Client: What is the target, and where is the site?

Consultant: It is a YozE SAM-like domain-containing protein, possibly just one domain of it. The site spans helices and loops, including both ends of the chain. Every structure and outcome here is a computed prediction, with nothing measured experimentally.

Client: The target sequence is: MGYTIGYKEVIKLKKTPALSFYEWLVLFRGVDRPIGDLAQDALRDPDFPKHKNFEEIRDHLQAKHASQEALKTLDDSYVYYKLDELL

My starting antibody Fv is: VH: EVQLVESGGGVVQPGGSLRLSCVASGFTFDKNLMNWVRQAPGKGLEWVAFVTSGKDKKYYAESVRGRFTISRDDSKNTVFLQMDSLRPEDTAIYYCAKTEEIYIGGFPRLISAHWGQGTLVTVSS VL: QSALTQPASVSGSPGQSITISCTGTTSGSGSFAGLSWYQQHPGKAPKAIIFDANKRPSGISNRFSGSKFGNTASLTISGLQAEDEADYYCAALDVKLFSLFGGGTKVTVL

In silico complex, binder last:
Amino acid sequence: MGYTIGYKEVIKLKKTPALSFYEWLVLFRGVDRPIGDLAQDALRDPDFPKHKNFEEIRDHLQAKHASQEALKTLDDSYVYYKLDELL
Amino acid sequence: EVQLVESGGGVVQPGGSLRLSCVASGFTFDKNLMNWVRQAPGKGLEWVAFVTSGKDKKYYAESVRGRFTISRDDSKNTVFLQMDSLRPEDTAIYYCAKTEEIYIGGFPRLISAHWGQGTLVTVSS
Amino acid sequence: QSALTQPASVSGSPGQSITISCTGTTSGSGSFAGLSWYQQHPGKAPKAIIFDANKRPSGISNRFSGSKFGNTASLTISGLQAEDEADYYCAALDVKLFSLFGGGTKVTVL
């Protein structure tokens, strides 16, 4: 009787907790834009630090010799991630 | 039509305080970010602070952190900037700006599309 | 200091095209997410002319165009006119969501 969660309750649960940056990023796989390429690269990287902070993720990409364009895409994507959470 | 009207500027001595107000009209205070941006005489633009609606998150430039407080009263469509411990380098025209969200490809873009005409703050002995 | 570097001035003759650069100083603080350009005439409030690097708000002439290459964004004004004489600022958000403005560029129409 009380075991079914309604649509509005599911929406509240999705906002708390928020997605990690990795979980958010991989939603864009297949998008024909730089964020889609980054998402594919993250999915193909078995060592991607999925639950680390942004600095650690950025250090990881630098250690793997990501291009300047890829690092700029990462920085831009993280700003969008934070704006999506804020808004 | 969006209008932003700043007030509360004036002349104050170092160490003094002022409270700036920005009254908004022509839109609702829902998810819009409100900003203060200043411009010292003959200088460029410098972001000061922003505040979100509904979440009451506040962000400050390092140069004003601990001295300035941004706040809003959504019932009056008004954003405030309380300025304490004022210094001569705070002398500037203070603009209020409404930041709009525009979604492109599922991502929010921010644009400060509407600005007031500014209010002058002079901090001088 | 500004994390976004612009030339202090750029000049051109009526009818020419000019380009204003905006360069990030470090990759961590120089994110170009939401990169925008503002025009400011003397004694007036700034006006947004470009957002998202290359999009124009409603009412902005198509003589204004924006682009981004690597760590540099550019504003191009084609068909330069006397009323284009103004100060121009680039702006972006960094990864901490702090708003950053460039130092500004004075455009002179000769």

Consultant: Numbering is sequential along each chain. H: and L: mark the binder's heavy and light chains, and unprefixed residues are the target's. Each trial is compared with the parent, the best design so far.

Client: Would ordering H:K55V, H:F107W and L:F32K together give me a better binder than I have now?

Consultant: No, a worse one is predicted. These substitutions remove a charge from CDR-H2, enlarge an aromatic ring in CDR-H3 and add a charge to CDR-L1. Neither parent nor variant docks reliably, so there are no contacts to explain the result.

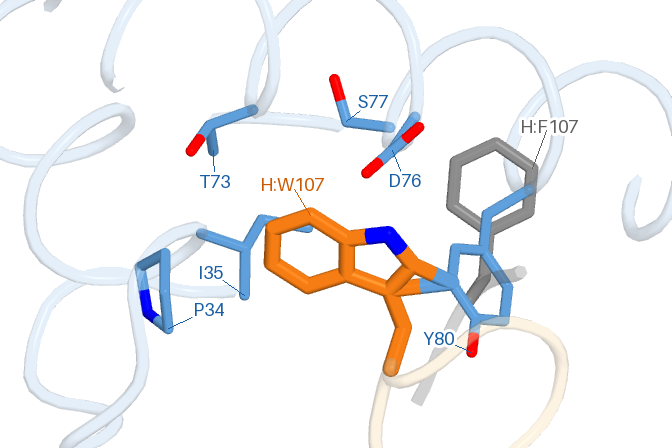
H:F107W near I35, D76 and Y80, with the old binder laid onto the new pose, the old side chain in gray, the new in orange and target residues in blue. Here and below, any dashes link polar atoms that lie close in one sampled model; the text goes by what most predictions agree on, which may be fewer bonds.

Client: Can I order L:D94N without worrying about losing binding?

Consultant: No, binding is expected to drop. The substitution neutralizes a CDR-L3 acid while keeping its shape, but the binding orientation remains uncertain and the cause unclear.

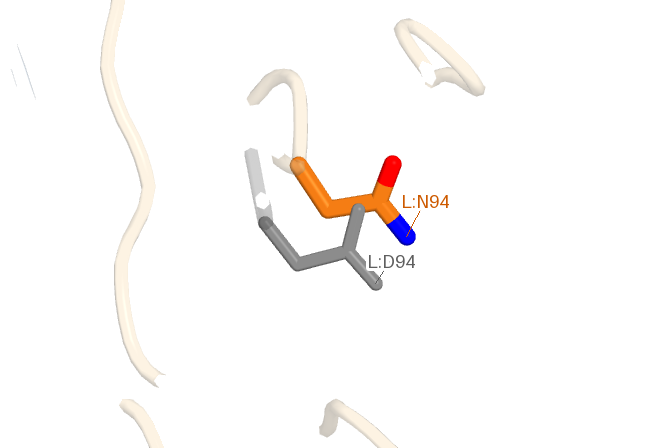
L:D94N, with no target residue close enough to draw.

Client: If L:A33P were adopted, would it be worth keeping for binding?

Consultant: No, predicted binding declines with it. Proline restricts the backbone of CDR-L1, yet the complex stays too poorly defined to say why that hurts.

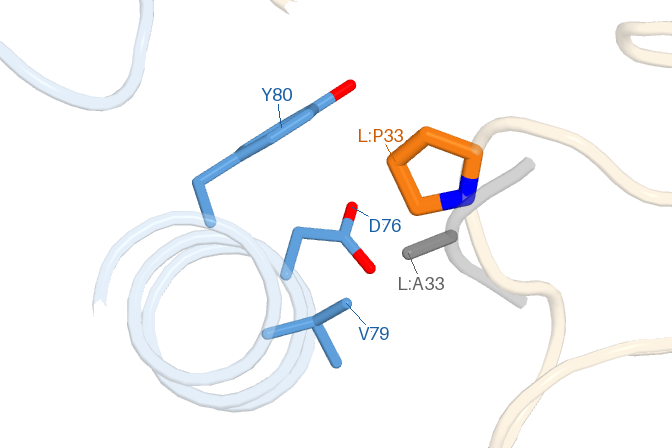
L:A33P with D76, V79 and Y80.

Client: My supervisor wants to know: does the version with H:T52N, L:S31A and L:F32Y beat the parent?

Consultant: No, it is modelled as a poorer binder. CDR-H2 gains an amide, while CDR-L1 loses one hydroxyl and gains another. No dependable interface emerges, and the substitutions cannot be judged separately.

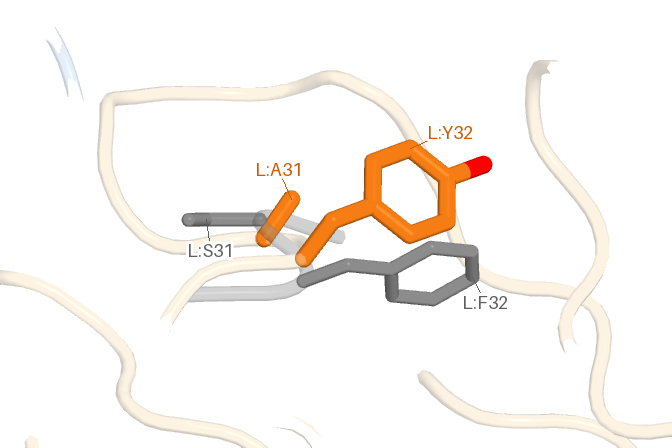
L:S31A and L:F32Y, with the old binder laid onto the new pose and no target residue close enough to draw.

Client: Is binding lower or higher after L:F32W?

Consultant: Lower, in the prediction. Tryptophan offers CDR-L1 a broader ring, but the binder still has no settled placement from which to read a reason.

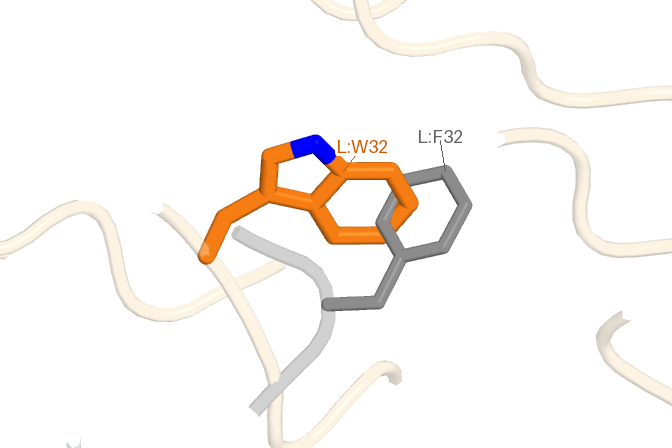
L:F32W, with the old binder laid onto the new pose and no target residue near enough to show.

Client: Would ordering H:L110F get me a better binder?

Consultant: No, the prediction is worse. This CDR-H3 position stays hydrophobic but becomes bulkier and aromatic. Docking is uncertain with either residue, so the starting design remains the parent.

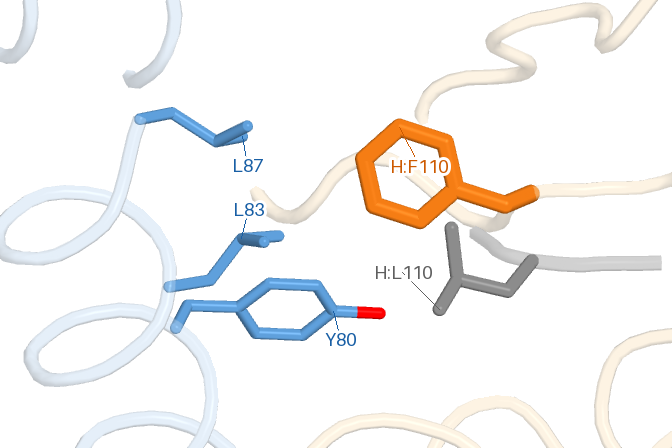
H:L110F with Y80, L83 and L87.

Client: Can I order H:F107L, H:R109H and L:A33P together without risking binding?

Consultant: Yes, predicted binding improves, and this becomes the parent. A credible interface now appears. In CDR-H3, H:L107 nestles among W24, F28, R33, I35 and Y80, a largely hydrophobic patch that plausibly suits a compact, branched side chain. H:H109 rests against Y80, and L:P33 meets D76, V79 and Y80. Proline alone was unfavorable, so the gain seems to need at least one heavy-chain substitution, but I cannot say which.

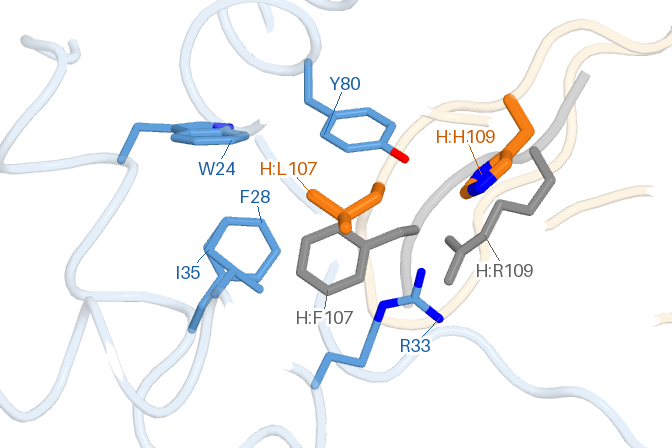
H:F107L and H:R109H with W24, F28, R33, I35 and Y80, the old binder laid onto the new pose.

Client: Would H:Y59F, L:F32H and L:R56Y, adopted together, be worth keeping?

Consultant: No, predicted binding declines sharply, and the defined interface is lost. In the parent, H:Y59 of CDR-H2 lies against L86 and hydrogen-bonds to its backbone. L:F32 only grazes D76, as L:R56 of CDR-L2 does T4. Phenylalanine lacks the hydroxyl for that hydrogen bond, which makes H:Y59F a suspect, though this trial does not isolate it.

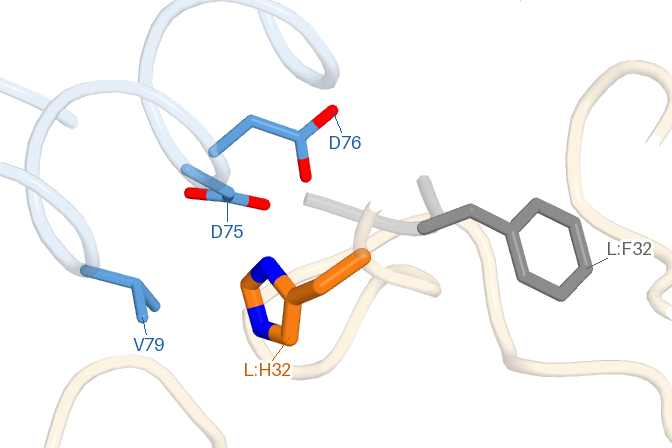
L:F32H with D75, D76 and V79.

Client: Is the H:F50H version a better binder than the parent?

Consultant: No, it is predicted to be poorer. H:F50 in CDR-H2 sits against L87, whereas histidine merely brushes L86, and H:L107 also loses its contact with R33. A smaller, more polar ring is probably a poorer partner for the target's terminal leucines.

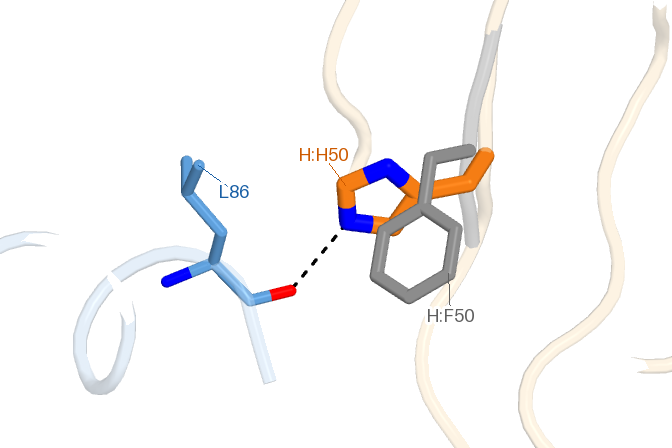
H:F50H with L86, the old binder laid onto the new pose.

Client: Is binding lower or higher after H:G105D?

Consultant: Much higher, by prediction, so this is the new parent. The CDR-H3 glycine only skims F28, V31 and R33. Aspartate fits against V31 and R33 and forms a salt bridge with the arginine. Placing a negative charge beside that positive one, at the edge of the patch holding H:L107, likely explains the gain.

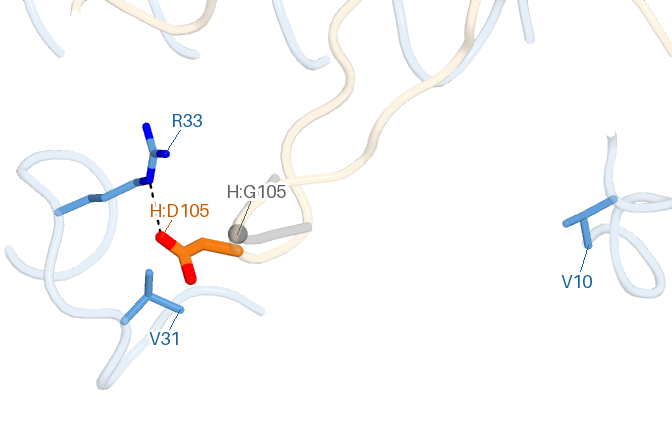
H:G105D with V10, V31 and R33.

Client: Would ordering L:F51L give me a better binder?

Consultant: No, an equivalent one is expected, so the parent stays. The framework residue L:F51 leans on Y3, while leucine keeps no lasting contact. Elsewhere, H:F50 gains contact with L87, and H:E101 comes near the like-charged D84. Either the Y3 contact matters little or these shifts balance out.

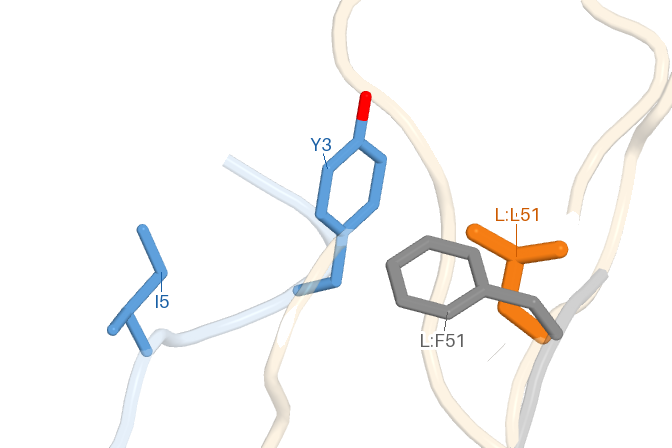
L:F51L with Y3 and I5.

Client: Can I order H:E100A without losing binding?

Consultant: Yes, predicted binding holds steady, though that does not displace the parent. This CDR-H3 glutamate only lightly touches I5, G6 and Y7. Alanine just grazes E9, and H:F50 picks up L87. The acid seems to contribute little in this parent.

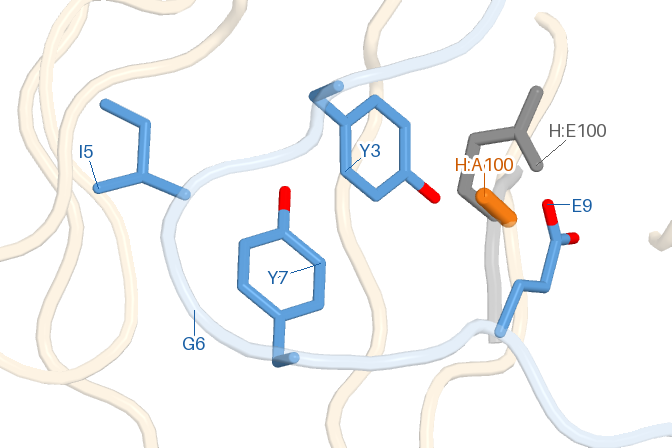
H:E100A with I5, G6, Y7 and E9.

Client: If H:N32Y, H:D105G and H:G106L were adopted together, would they be worth keeping?

Consultant: No, modelled binding falls steeply. In CDR-H1, H:Y32 hydrogen-bonds to the G6 backbone, where asparagine had no consistent contact. H:L106 presses against F28, which glycine hardly reached. However, H:D105G gives up the R33 salt bridge and the close fit against V31. Since it reverses a large single-substitution gain, it is the likeliest cause, and the new contacts do not compensate.

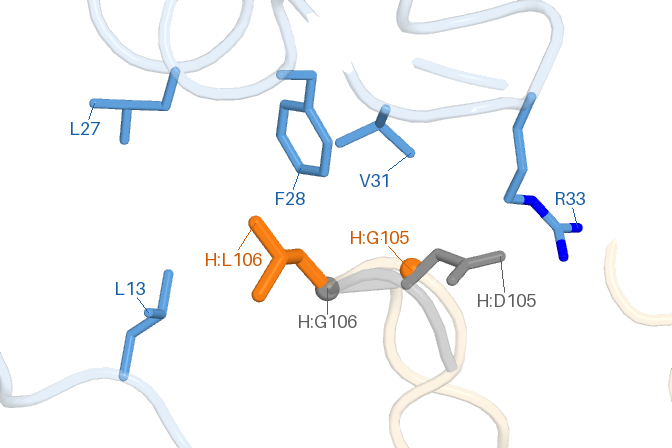
H:D105G and H:G106L with F28, V31 and R33.

Client: Does the H:E100L version bind better than the parent?

Consultant: No, they are predicted to be on par, and glutamate stays. Leucine gives up the faint contacts with I5, G6 and Y7 and finds no stable replacement, while H:F50 meets L87 and L:S31 meets D76. Taken with alanine, this suggests that neither charge nor bulk matters much here in this parent.

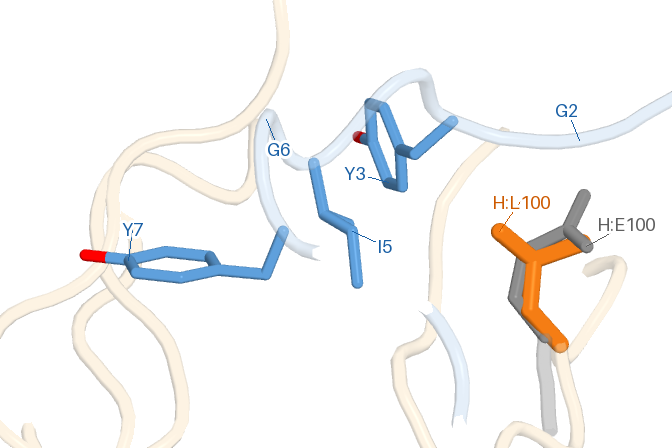
H:E100L with I5, G6 and Y7.

Client: Is binding lower or higher after L:P57D?

Consultant: Neither; the prediction is essentially the same, and the parent stands. The CDR-L2 proline rests on I5, whereas aspartate scarcely reaches it, and H:F50 again gains L87. An acid is a poor match for isoleucine, so the tolerance suggests a peripheral contact.

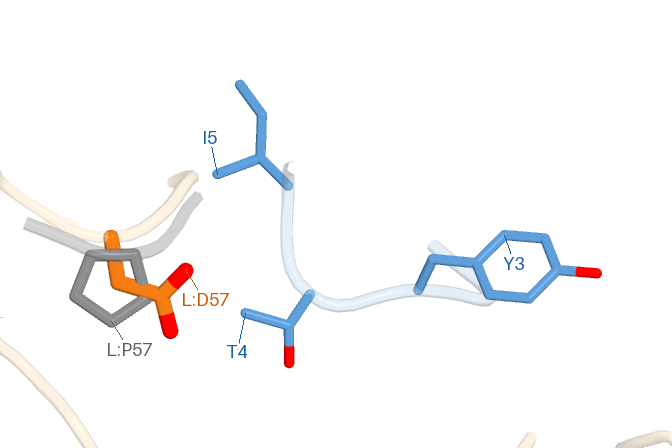
L:P57D with Y3, T4 and I5.

Client: Would ordering L:F51Y give me a better binder than I have now?

Consultant: No, it is modelled as equivalent and is not carried forward. Tyrosine adds only a hydroxyl but fails to maintain the Y3 contact, while H:H109 gains contact with Y80. As with leucine, losing this framework contact appears to cost little.

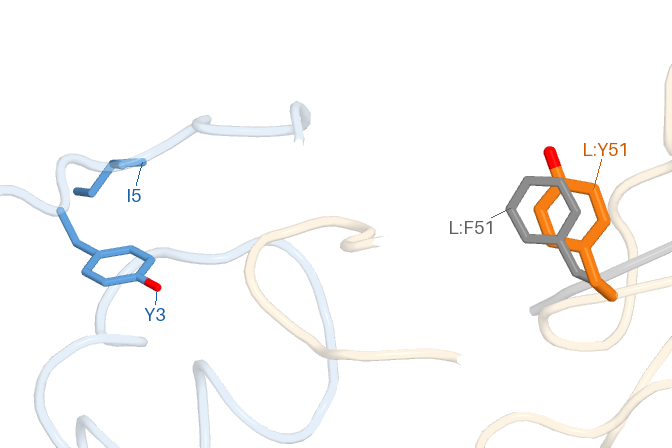
L:F51Y with Y3 and I5.

Client: Can I order H:E101T without worrying about binding?

Consultant: Yes, binding is expected to improve, and this becomes the parent. Glutamate lies against L87, which threonine only brushes, so the gain seems to arise elsewhere. H:K57 now contacts L86, H:E100 hydrogen-bonds to the Y7 backbone, and the L:V95 backbone hydrogen-bonds to K82. The old CDR-H3 acid approached D84 in the L:F51L variant, so a small neutral residue may relieve repulsion and let the loops settle.

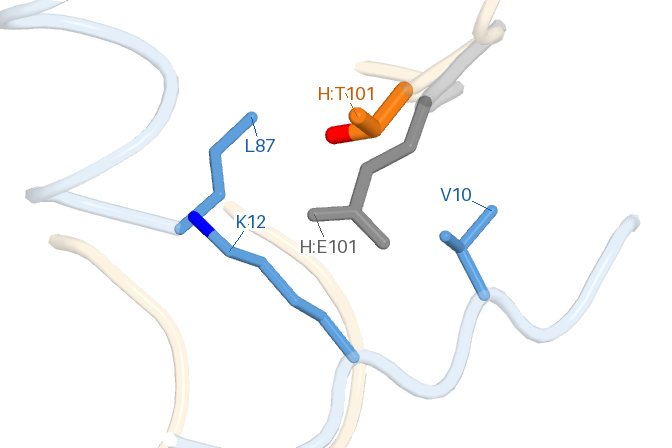
H:E101T with V10, K12 and L87.

Client: Which design is best overall?

Consultant: The one carrying H:F107L, H:R109H, L:A33P, H:G105D and H:E101T. It has a confidently modelled interface and is predicted to bind far better than the start.

Its sequence is: VH: EVQLVESGGGVVQPGGSLRLSCVASGFTFDKNLMNWVRQAPGKGLEWVAFVTSGKDKKYYAESVRGRFTISRDDSKNTVFLQMDSLRPEDTAIYYCAKTETIYIDGLPHLISAHWGQGTLVTVSS VL: QSALTQPASVSGSPGQSITISCTGTTSGSGSFPGLSWYQQHPGKAPKAIIFDANKRPSGISNRFSGSKFGNTASLTISGLQAEDEADYYCAALDVKLFSLFGGGTKVTVL

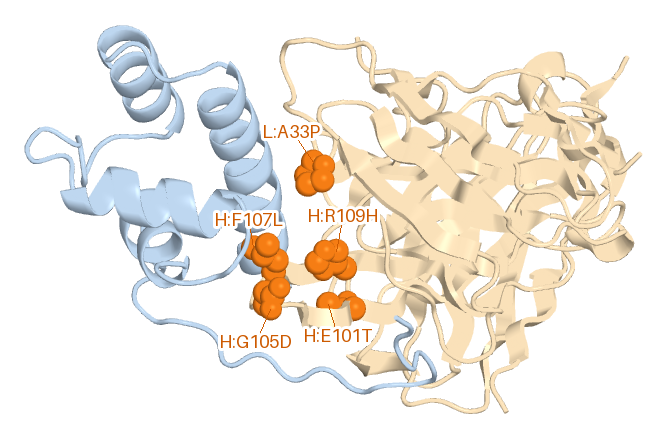
The whole final complex, with the target pale blue, the binder pale orange and side chains that differ from the start as orange spheres.

Client: So what does this target want from a binder?

Consultant: The predictions favor a hydrophobic center with well-placed polar partners around it. The clearest single gain is an acid at H:105 facing R33, which also forms a salt bridge with L:D52. Beside it, H:L107 occupies the patch formed by W24, F28, I35 and Y80, and L:P33 lies against V79 and Y80, although these arrived as a group with H:H109.

The target's L83, L86 and L87 are covered by hydrophobic side chains, including H:F50, H:Y59, H:P108 and H:L110. H:Y103 hydrogen-bonds to D84 and L:S31 to D76, while the backbones of L:R56 and L:S58 pair with that of Y3. Many of these positions were never varied alone, so their importance is inferred from the model.

At H:101, the predictions favor small, neutral threonine over glutamate. H:100, L:51 and L:57 tolerate the substitutions tried without gain, though H:E100 forms its hydrogen bond only afterward. The predictions argue against giving up the H:105 acid, putting polar histidine at H:50 or, less certainly, removing the H:Y59 hydroxyl.